Substitutions in an antibody Fv against Cas2

The target is the CRISPR-associated protein Cas2 from Bacillales: MASEVYVFSYVCAFKEDWTNRCIDERMSKLYDIRKIYHALYMIKTTKDVELLEKYLVECFDNKDAYFLVDITDKPNRYKNIDSTDITIWLDDI

The starting Fv, with each chain numbered sequentially, is: VH: QVQLVQSGAEVKKPGSSVKVSCKASGGTISDALVSWVRQAPGQGLEWMGWIFSAFDATNYAQKFQGRVIITADESSNTAYMELNSLKSEDTAVYYCAKRDKGPSLGRGFEPPERVEIWGQGTMVTVSS VL: DIVLTQTPLSLPVSLGDQASISCRSSQSLLYSYGNTFLHWYLQKPGQSPKLLIYKVSNRASGVPDRFSGSGSGTDFTLKISRVEAEDLGVYFCSQEGYKPIFTFGAGTKLELK

The predicted pose of the binder on its target:
């Protein structure tokens, strides 16, 4: 099955960050991810987006917000990222 | 209605291994954390580890790290817990538990709800 | 590792009594946003554990309102306002860390005098 690339971002309030630790731990179990910035990840997977969401949402309270967006083969723009590595990684699907 | 049915009781010798199965029906095994918890006779509950099998993600309690292997088979909708190098103090009832989340998937307004389903338990006796 | 200490280990009661069970954590369980992942279970003889209270004070589905949970930081309490025969068994507190990692108290046996 072909891989799809997702952007995952969340808002954890401005305080001590249990959710960030939880998400970092969950991401460490995934094989093909790029952490772009605090609370911003790109995830390459062949698995269903609903399964990915179920896996990540265990870290969230019902007051936390997140976006999970499929960007596979979509126009994308970025700046001030290690563009050599991320460009190659994005194209390897 | 999700149900978890575990394999039958086992009697094992010290130094051997046991593999307990946990089959889900009425739901899937791969879309939530499945934990293994044991209870020695007359004792409290002890968490051993979990798996989220859709991503082959596992975490083990430090006490069991290196002796426990938790796996799942999506085609049979079954999770497994294997405990190696058995000792007499491993005599216990072993439970699997699946935590269903109530968060909406994607676009819902459904309130969060905590649902836990436990298997019936599997007695493992380790004796010479 | 977080250790949960329950008191008492045995609680003899008469039906209709109020019962109170304590769980003390070796470390504060107060996390971001005031979240505390401290849960209570009841295990009746010959049965699997059943979730009663999650996140300190939230009753699980189907749990009667005579059960209430409270507490903060390191000290937590389960109360039963009027004990019924179906409430007898062993009560466990548990906590859930962020990985998650779970620990349980040793249990409190609620039994008839």

All structures and outcomes here come from computation, not from experiment.

1. The first mutant changes heavy D to V at position 31, where the aspartate forms a salt bridge with target K54. When you put this substitution into the binder, predicted affinity falls, so the starting design remains the parent. No reliable bound structure emerges, but losing the charge pair is the likely cause.

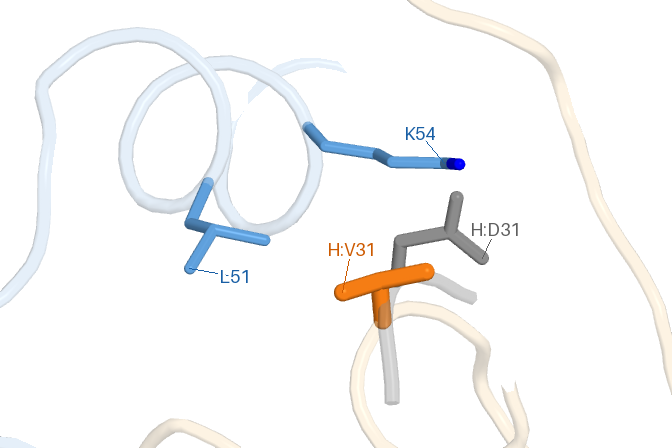
Heavy D to V at position 31 beside target L51 and K54, with the old side chain gray, the new one orange and target residues blue. Dashes in these pictures mark polar contacts in a single prediction; the text follows the consensus of the predictions, so the two can differ.

2. This mutant combines heavy A to M at position 57, heavy P to D at 112 and light S to Y at 32. The alanine touches target K29 and Y55, the proline N62 and the serine E16. After these substitutions, the binder shows a predicted loss in affinity. Its placement is uncertain; methionine or tyrosine may crowd a site that suits something smaller.

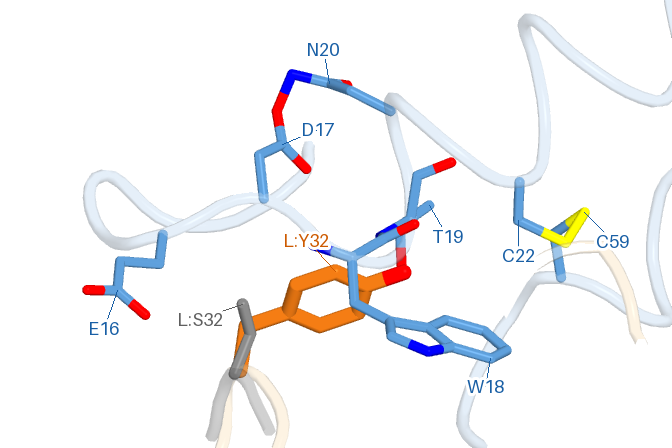
Light S to Y at position 32, overlaid on the parent's pose near target E16 and W18.

3. Heavy F to Y at position 52 and F to M at 55 join light P to G at 100. Heavy F52 lies against target K54 and Y55, heavy F55 nestles among target L30, K47, L51, L52 and Y55, and the proline grazes target R26. The mutant is predicted to be looser than the parent. It has no dependable model, though disturbed hydrophobic packing is plausible.

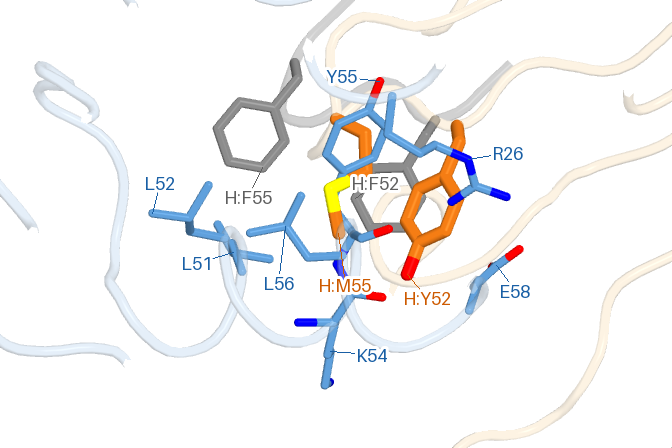
Heavy F to Y at position 52 and F to M at 55, overlaid on the parent's pose near target L51, K54 and Y55.

4. Light Y to N at position 33 replaces a ring that only brushes target F14. The substitution makes predicted binding stronger, and this mutant becomes the parent. The asparagine rests against target W18, suggesting that a smaller residue lets the loop settle around the tryptophan.

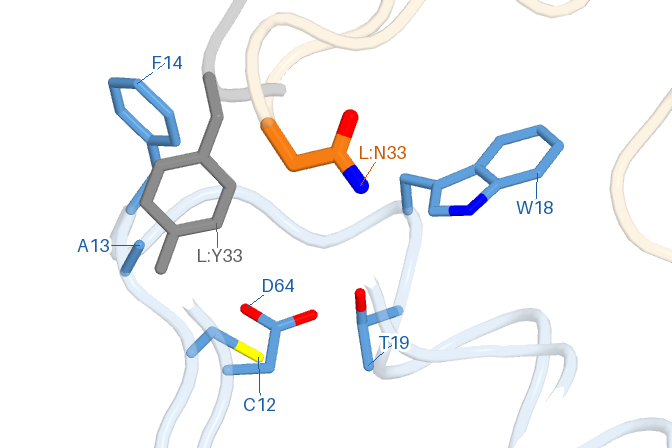
Light Y to N at position 33, with target F14 and W18.

5. Next come heavy D to N at position 31, heavy G to L at 106 and light Y to S at 98. The aspartate pairs with target K54, the glycine has no stable partner, and the tyrosine covers target W18, R21, C22 and E25. Bearing these substitutions, the binder is expected to bind far less strongly. It cannot be placed reliably, and probably suffers from losing both a charge and a broad aromatic contact.

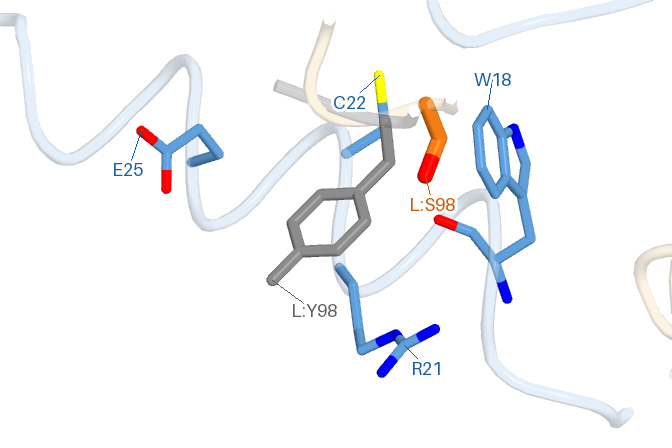
Light Y to S at position 98, overlaid on the parent's pose near target W18, R21, C22 and E25.

6. Heavy F to R at position 52 accompanies light S to D at 32 and G to F at 97. The phenylalanine contacts target K54 and Y55, while the serine hydrogen-bonds to the backbone of target W18, a residue the glycine skims. Relative to the parent, predicted binding is far worse. The geometry is unresolved, but arginine could repel target K54.

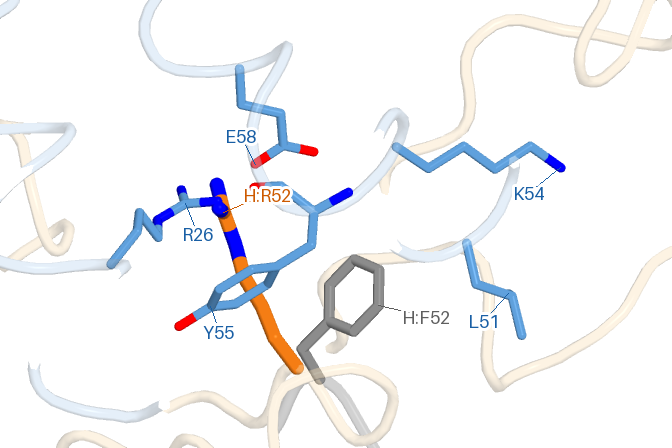
Heavy F to R at position 52, overlaid on the parent's pose near target K54 and Y55.

7. Heavy F to R at position 55 alters only the ring seated among target L30, K47, L51, L52 and Y55. When you make this substitution, predicted affinity falls sharply. No convincing complex results, presumably because a leucine-rich patch cannot repay the cost of burying a charge.

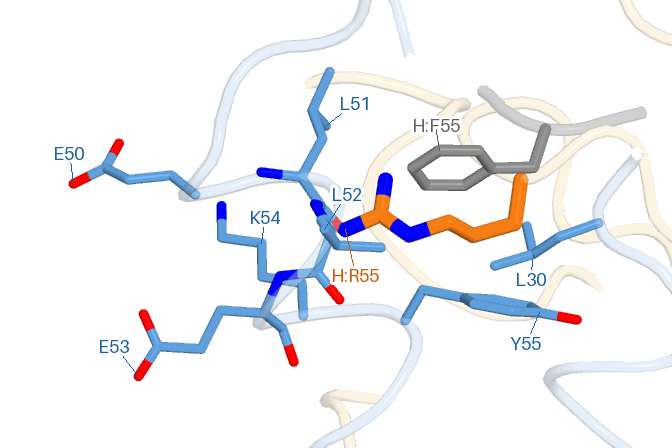
Heavy F to R at position 55, overlaid on the parent's pose near target L30, L51 and L52.

8. Heavy P to V at position 111 changes a residue with no lasting target contact. Afterward, predicted affinity is level with the parent, which is kept. The valine reaches target N62 and heavy A54 gains a backbone hydrogen bond to target K47, apparently with little net benefit.

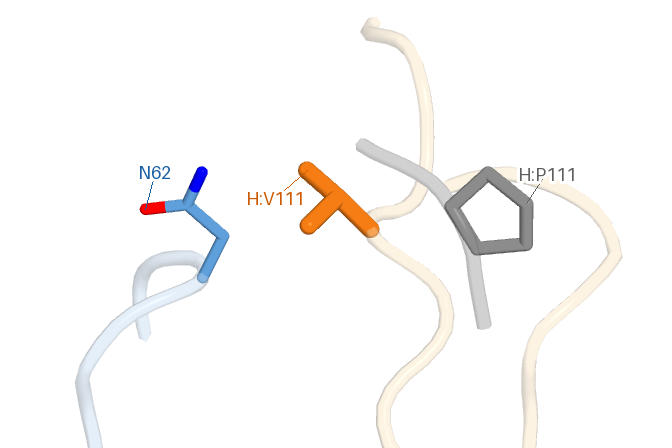
Heavy P to V at position 111, with target N62.

9. Heavy A to V at position 54 joins light Y to Q at 31, N to F at 35 and F to S at 37. The alanine touches target L51, both original rings contact target W18, and the asparagine hydrogen-bonds to target D61. The mutant is computed to be far looser. No trustworthy structure is available, but stripping aromatic neighbors from target W18 may contribute.

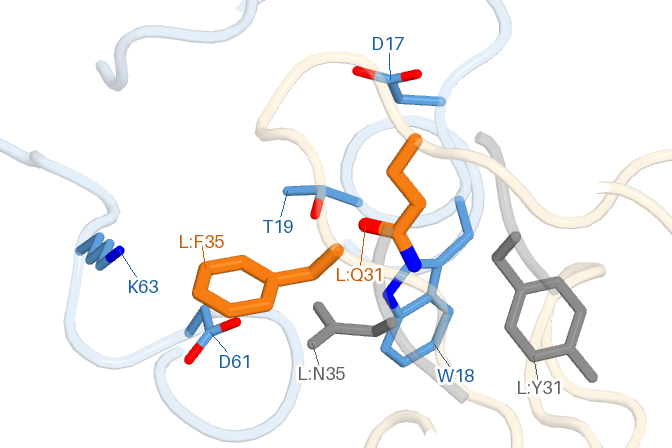
Light N to F at position 35 and Y to Q at 31, with target W18 and D61.

10. Heavy L to Y at position 33 comes with light S to Q at 32 and F to Y at 37. The leucine touches target E58, and the other two engage target W18. Together they make predicted binding stronger, giving a new parent. Heavy Y33 fits against target R26, Y55 and E58, hydrogen-bonding to R26 and the Y55 backbone. Light Q32 meets target F14, and light Y37 stays on target W18. The heavy tyrosine's mix of ring and hydroxyl is an attractive explanation, although its effect is not isolated.

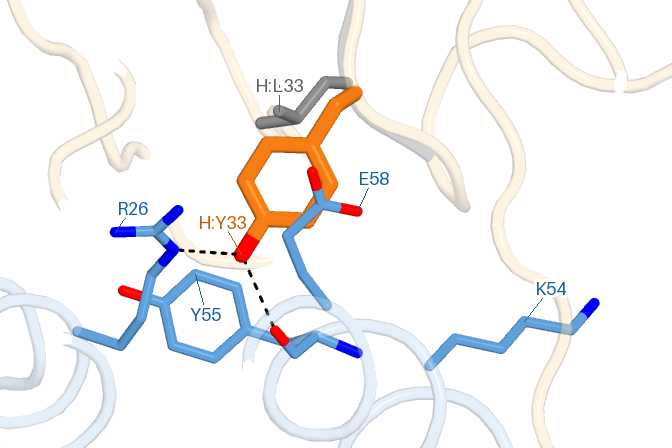
Heavy L to Y at position 33, with target R26, Y55 and E58.

11. This mutant carries heavy F to Y at position 52 and P to T at 103, plus light Q to E at 32 and Y to H at 37. In order, the old residues touch target K54 and Y55, E53 and K54, F14, and W18. So altered, the binder is predicted to bind far less strongly. Heavy Y52 gains a hydrogen bond to the target Y55 backbone but leaves K54, heavy T103 disengages, and both light residues keep their partners. Lost packing, along with hydrogen bonds lost at target E25 and D61, may outweigh the gains.

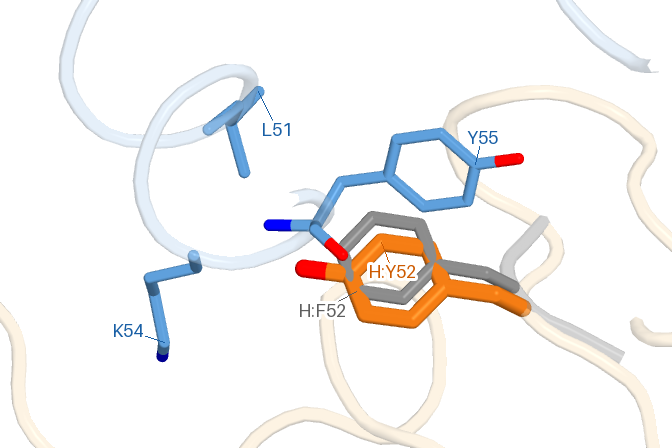
Heavy F to Y at position 52, with target L51, K54 and Y55.

12. Heavy P to V at position 111 returns, now in a parent whose proline grazes target N62. Relative to that parent, predicted binding is about the same, and the proline stays. The valine finds no consistent partner, which fits the neutral result.

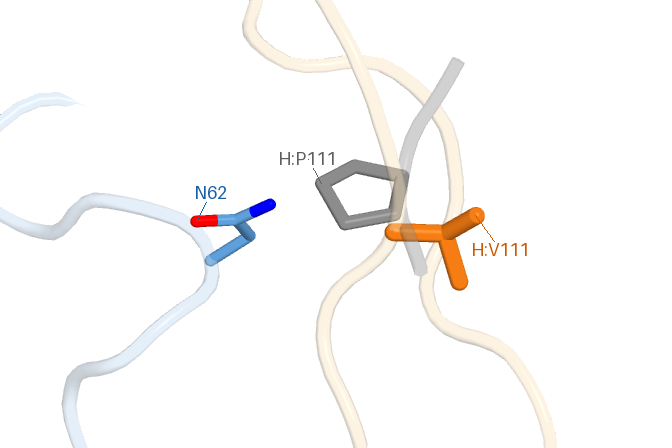
Heavy P to V at position 111, near target N62.

13. Heavy Y to F at position 33 and R to K at 99 accompany light Y to W at 37. Heavy Y33 hydrogen-bonds to target R26 and Y55, the arginine pairs with target E58, and light Y37 contacts target W18. When you introduce all three, predicted affinity falls. The salt bridge and the target W18 contact survive, but phenylalanine lacks a hydroxyl and loses both hydrogen bonds, a likely contributor.

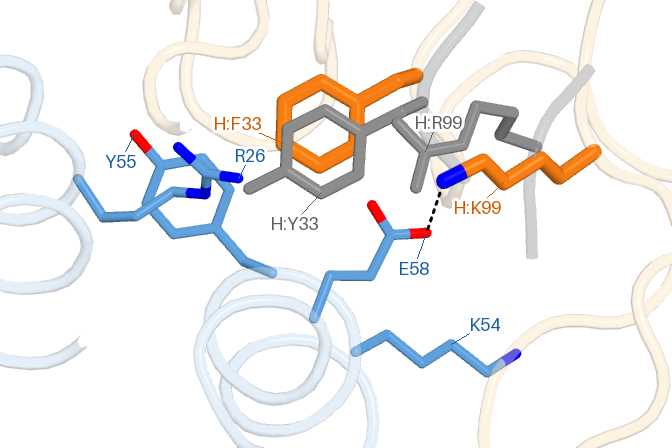
Heavy Y to F at position 33 and R to K at 99, with target R26, Y55 and E58.

14. Heavy S to R at position 104 replaces a serine with no regular target contact. After the substitution, the binder shows predicted parity with the parent, which stands. The arginine also fails to engage, so its charge seems to go unused.

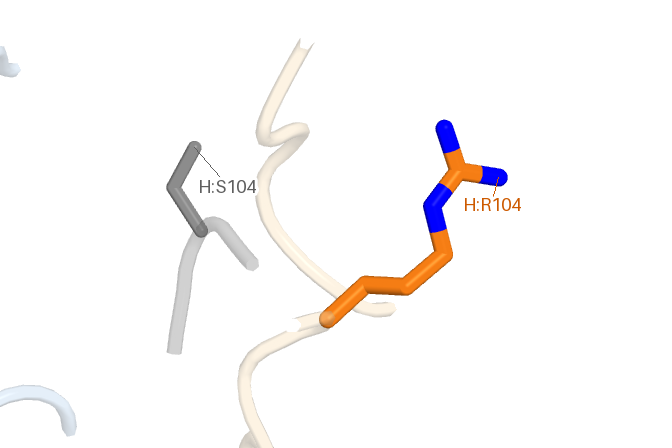
Heavy S to R at position 104, with the parent overlaid on the mutant's pose and no target residue close enough to draw.

15. Heavy Y to R at position 33, F to L at 52 and P to K at 103 join light G to D at 97. The old heavy residues together cover target R26, E53, K54, Y55 and E58, and the glycine brushes target W18. The mutant is predicted to be far looser. Its pose is undetermined, but removing two rings and adding positive charges near target R26 and K54 could both hurt.

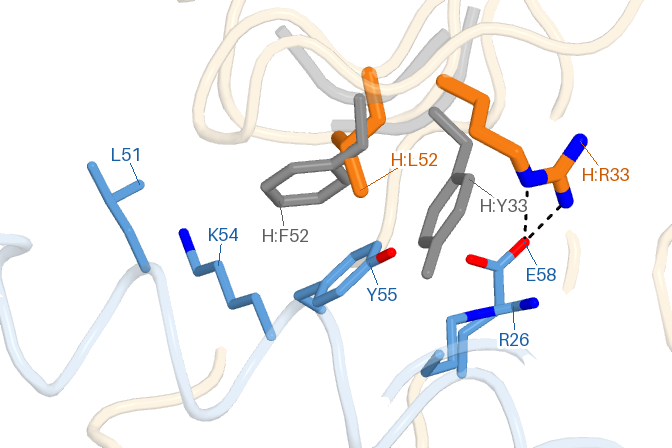
Heavy Y to R at position 33 and F to L at 52, with target R26, K54 and Y55.

16. Heavy S to R at position 104 and P to V at 111 now combine with light P to Y at 100. The serine is unengaged, while the heavy and light prolines skim target N62 and R26, respectively. The combination makes predicted binding stronger and becomes the parent. Heavy R104 forms a salt bridge with target E53, and heavy K101 gains one with target E58. Heavy V111 and light Y100 make only glancing contacts. Each heavy substitution is neutral alone, so the gain may reflect the tyrosine or cooperation among the changes.

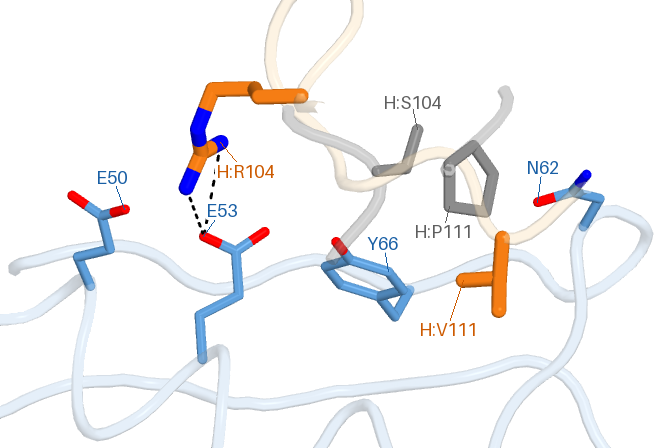
Heavy P to V at position 111 and S to R at 104, with target E53 and N62.

17. Heavy Y to N at position 33 and F to R at 109 accompany light N to G at 33. The tyrosine spans target R26, Y55 and E58, the phenylalanine lies along target E50, E53 and K54, and the light asparagine contacts target D17. Bearing these substitutions, the binder is expected to bind far less strongly. No clear binding mode remains, plausibly because two well-packed rings are gone.

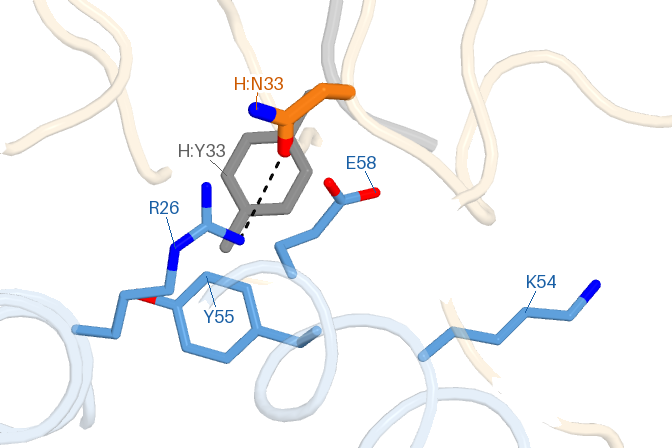
Heavy Y to N at position 33, with target R26, Y55 and E58.

18. The heavy chain takes N to D at position 59, K to T at 101, L to R at 105 and E to R at 113. The asparagine grazes target E25 and K29, the lysine touches target V57 and pairs with E58, and the others lack stable contacts. Relative to the parent, the mutant is predicted to bind better, and it is kept. Heavy D59 forms a salt bridge with target K29, despite sitting near the like-charged E25. Heavy T101 gives up its predecessor's salt bridge, and neither arginine engages. The new pair may help, but the contacts do not fully explain the gain.

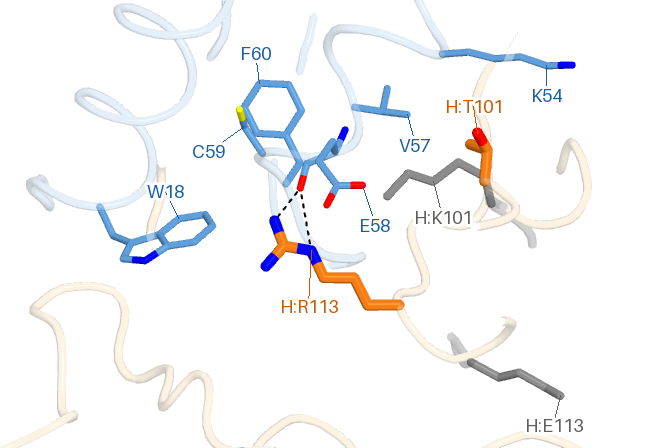
Heavy K to T at position 101 and E to R at 113, with target K54, V57 and E58.

The best design carries the substitutions of mutants 4, 10, 16 and 18, and is predicted to bind far better than the start: VH: QVQLVQSGAEVKKPGSSVKVSCKASGGTISDAYVSWVRQAPGQGLEWMGWIFSAFDATDYAQKFQGRVIITADESSNTAYMELNSLKSEDTAVYYCAKRDTGPRRGRGFEVPRRVEIWGQGTMVTVSS VL: DIVLTQTPLSLPVSLGDQASISCRSSQSLLYQNGNTYLHWYLQKPGQSPKLLIYKVSNRASGVPDRFSGSGSGTDFTLKISRVEAEDLGVYFCSQEGYKYIFTFGAGTKLELK

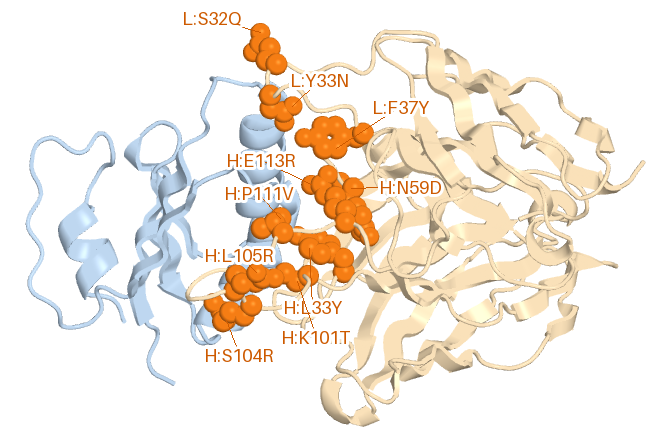
The final complex, with the target pale blue, the binder pale orange and side chains that differ from the start as orange spheres.

The predictions favor an aromatic core: phenylalanine at heavy 55 in the target's leucine patch, phenylalanines at heavy 52 and 109 along the helix bearing target K54, and a hydrogen-bonding tyrosine at heavy 33. Around target W18, they favor rings at light 31, 37 and 98, with asparagine rather than tyrosine at light 33.

Around that core they favor complementary charges, with heavy D31, D59, R99 and R104 facing target K54, K29, E58 and E53, and light K55 facing target D61. They disfavor putting valine in place of heavy D31, introducing charge into the aromatic core, or trading its rings for small polar residues. Among these preferences, only those at heavy 31, heavy 55 and light 33 rest on single substitutions; the others are inferred from combined changes and modelled contacts.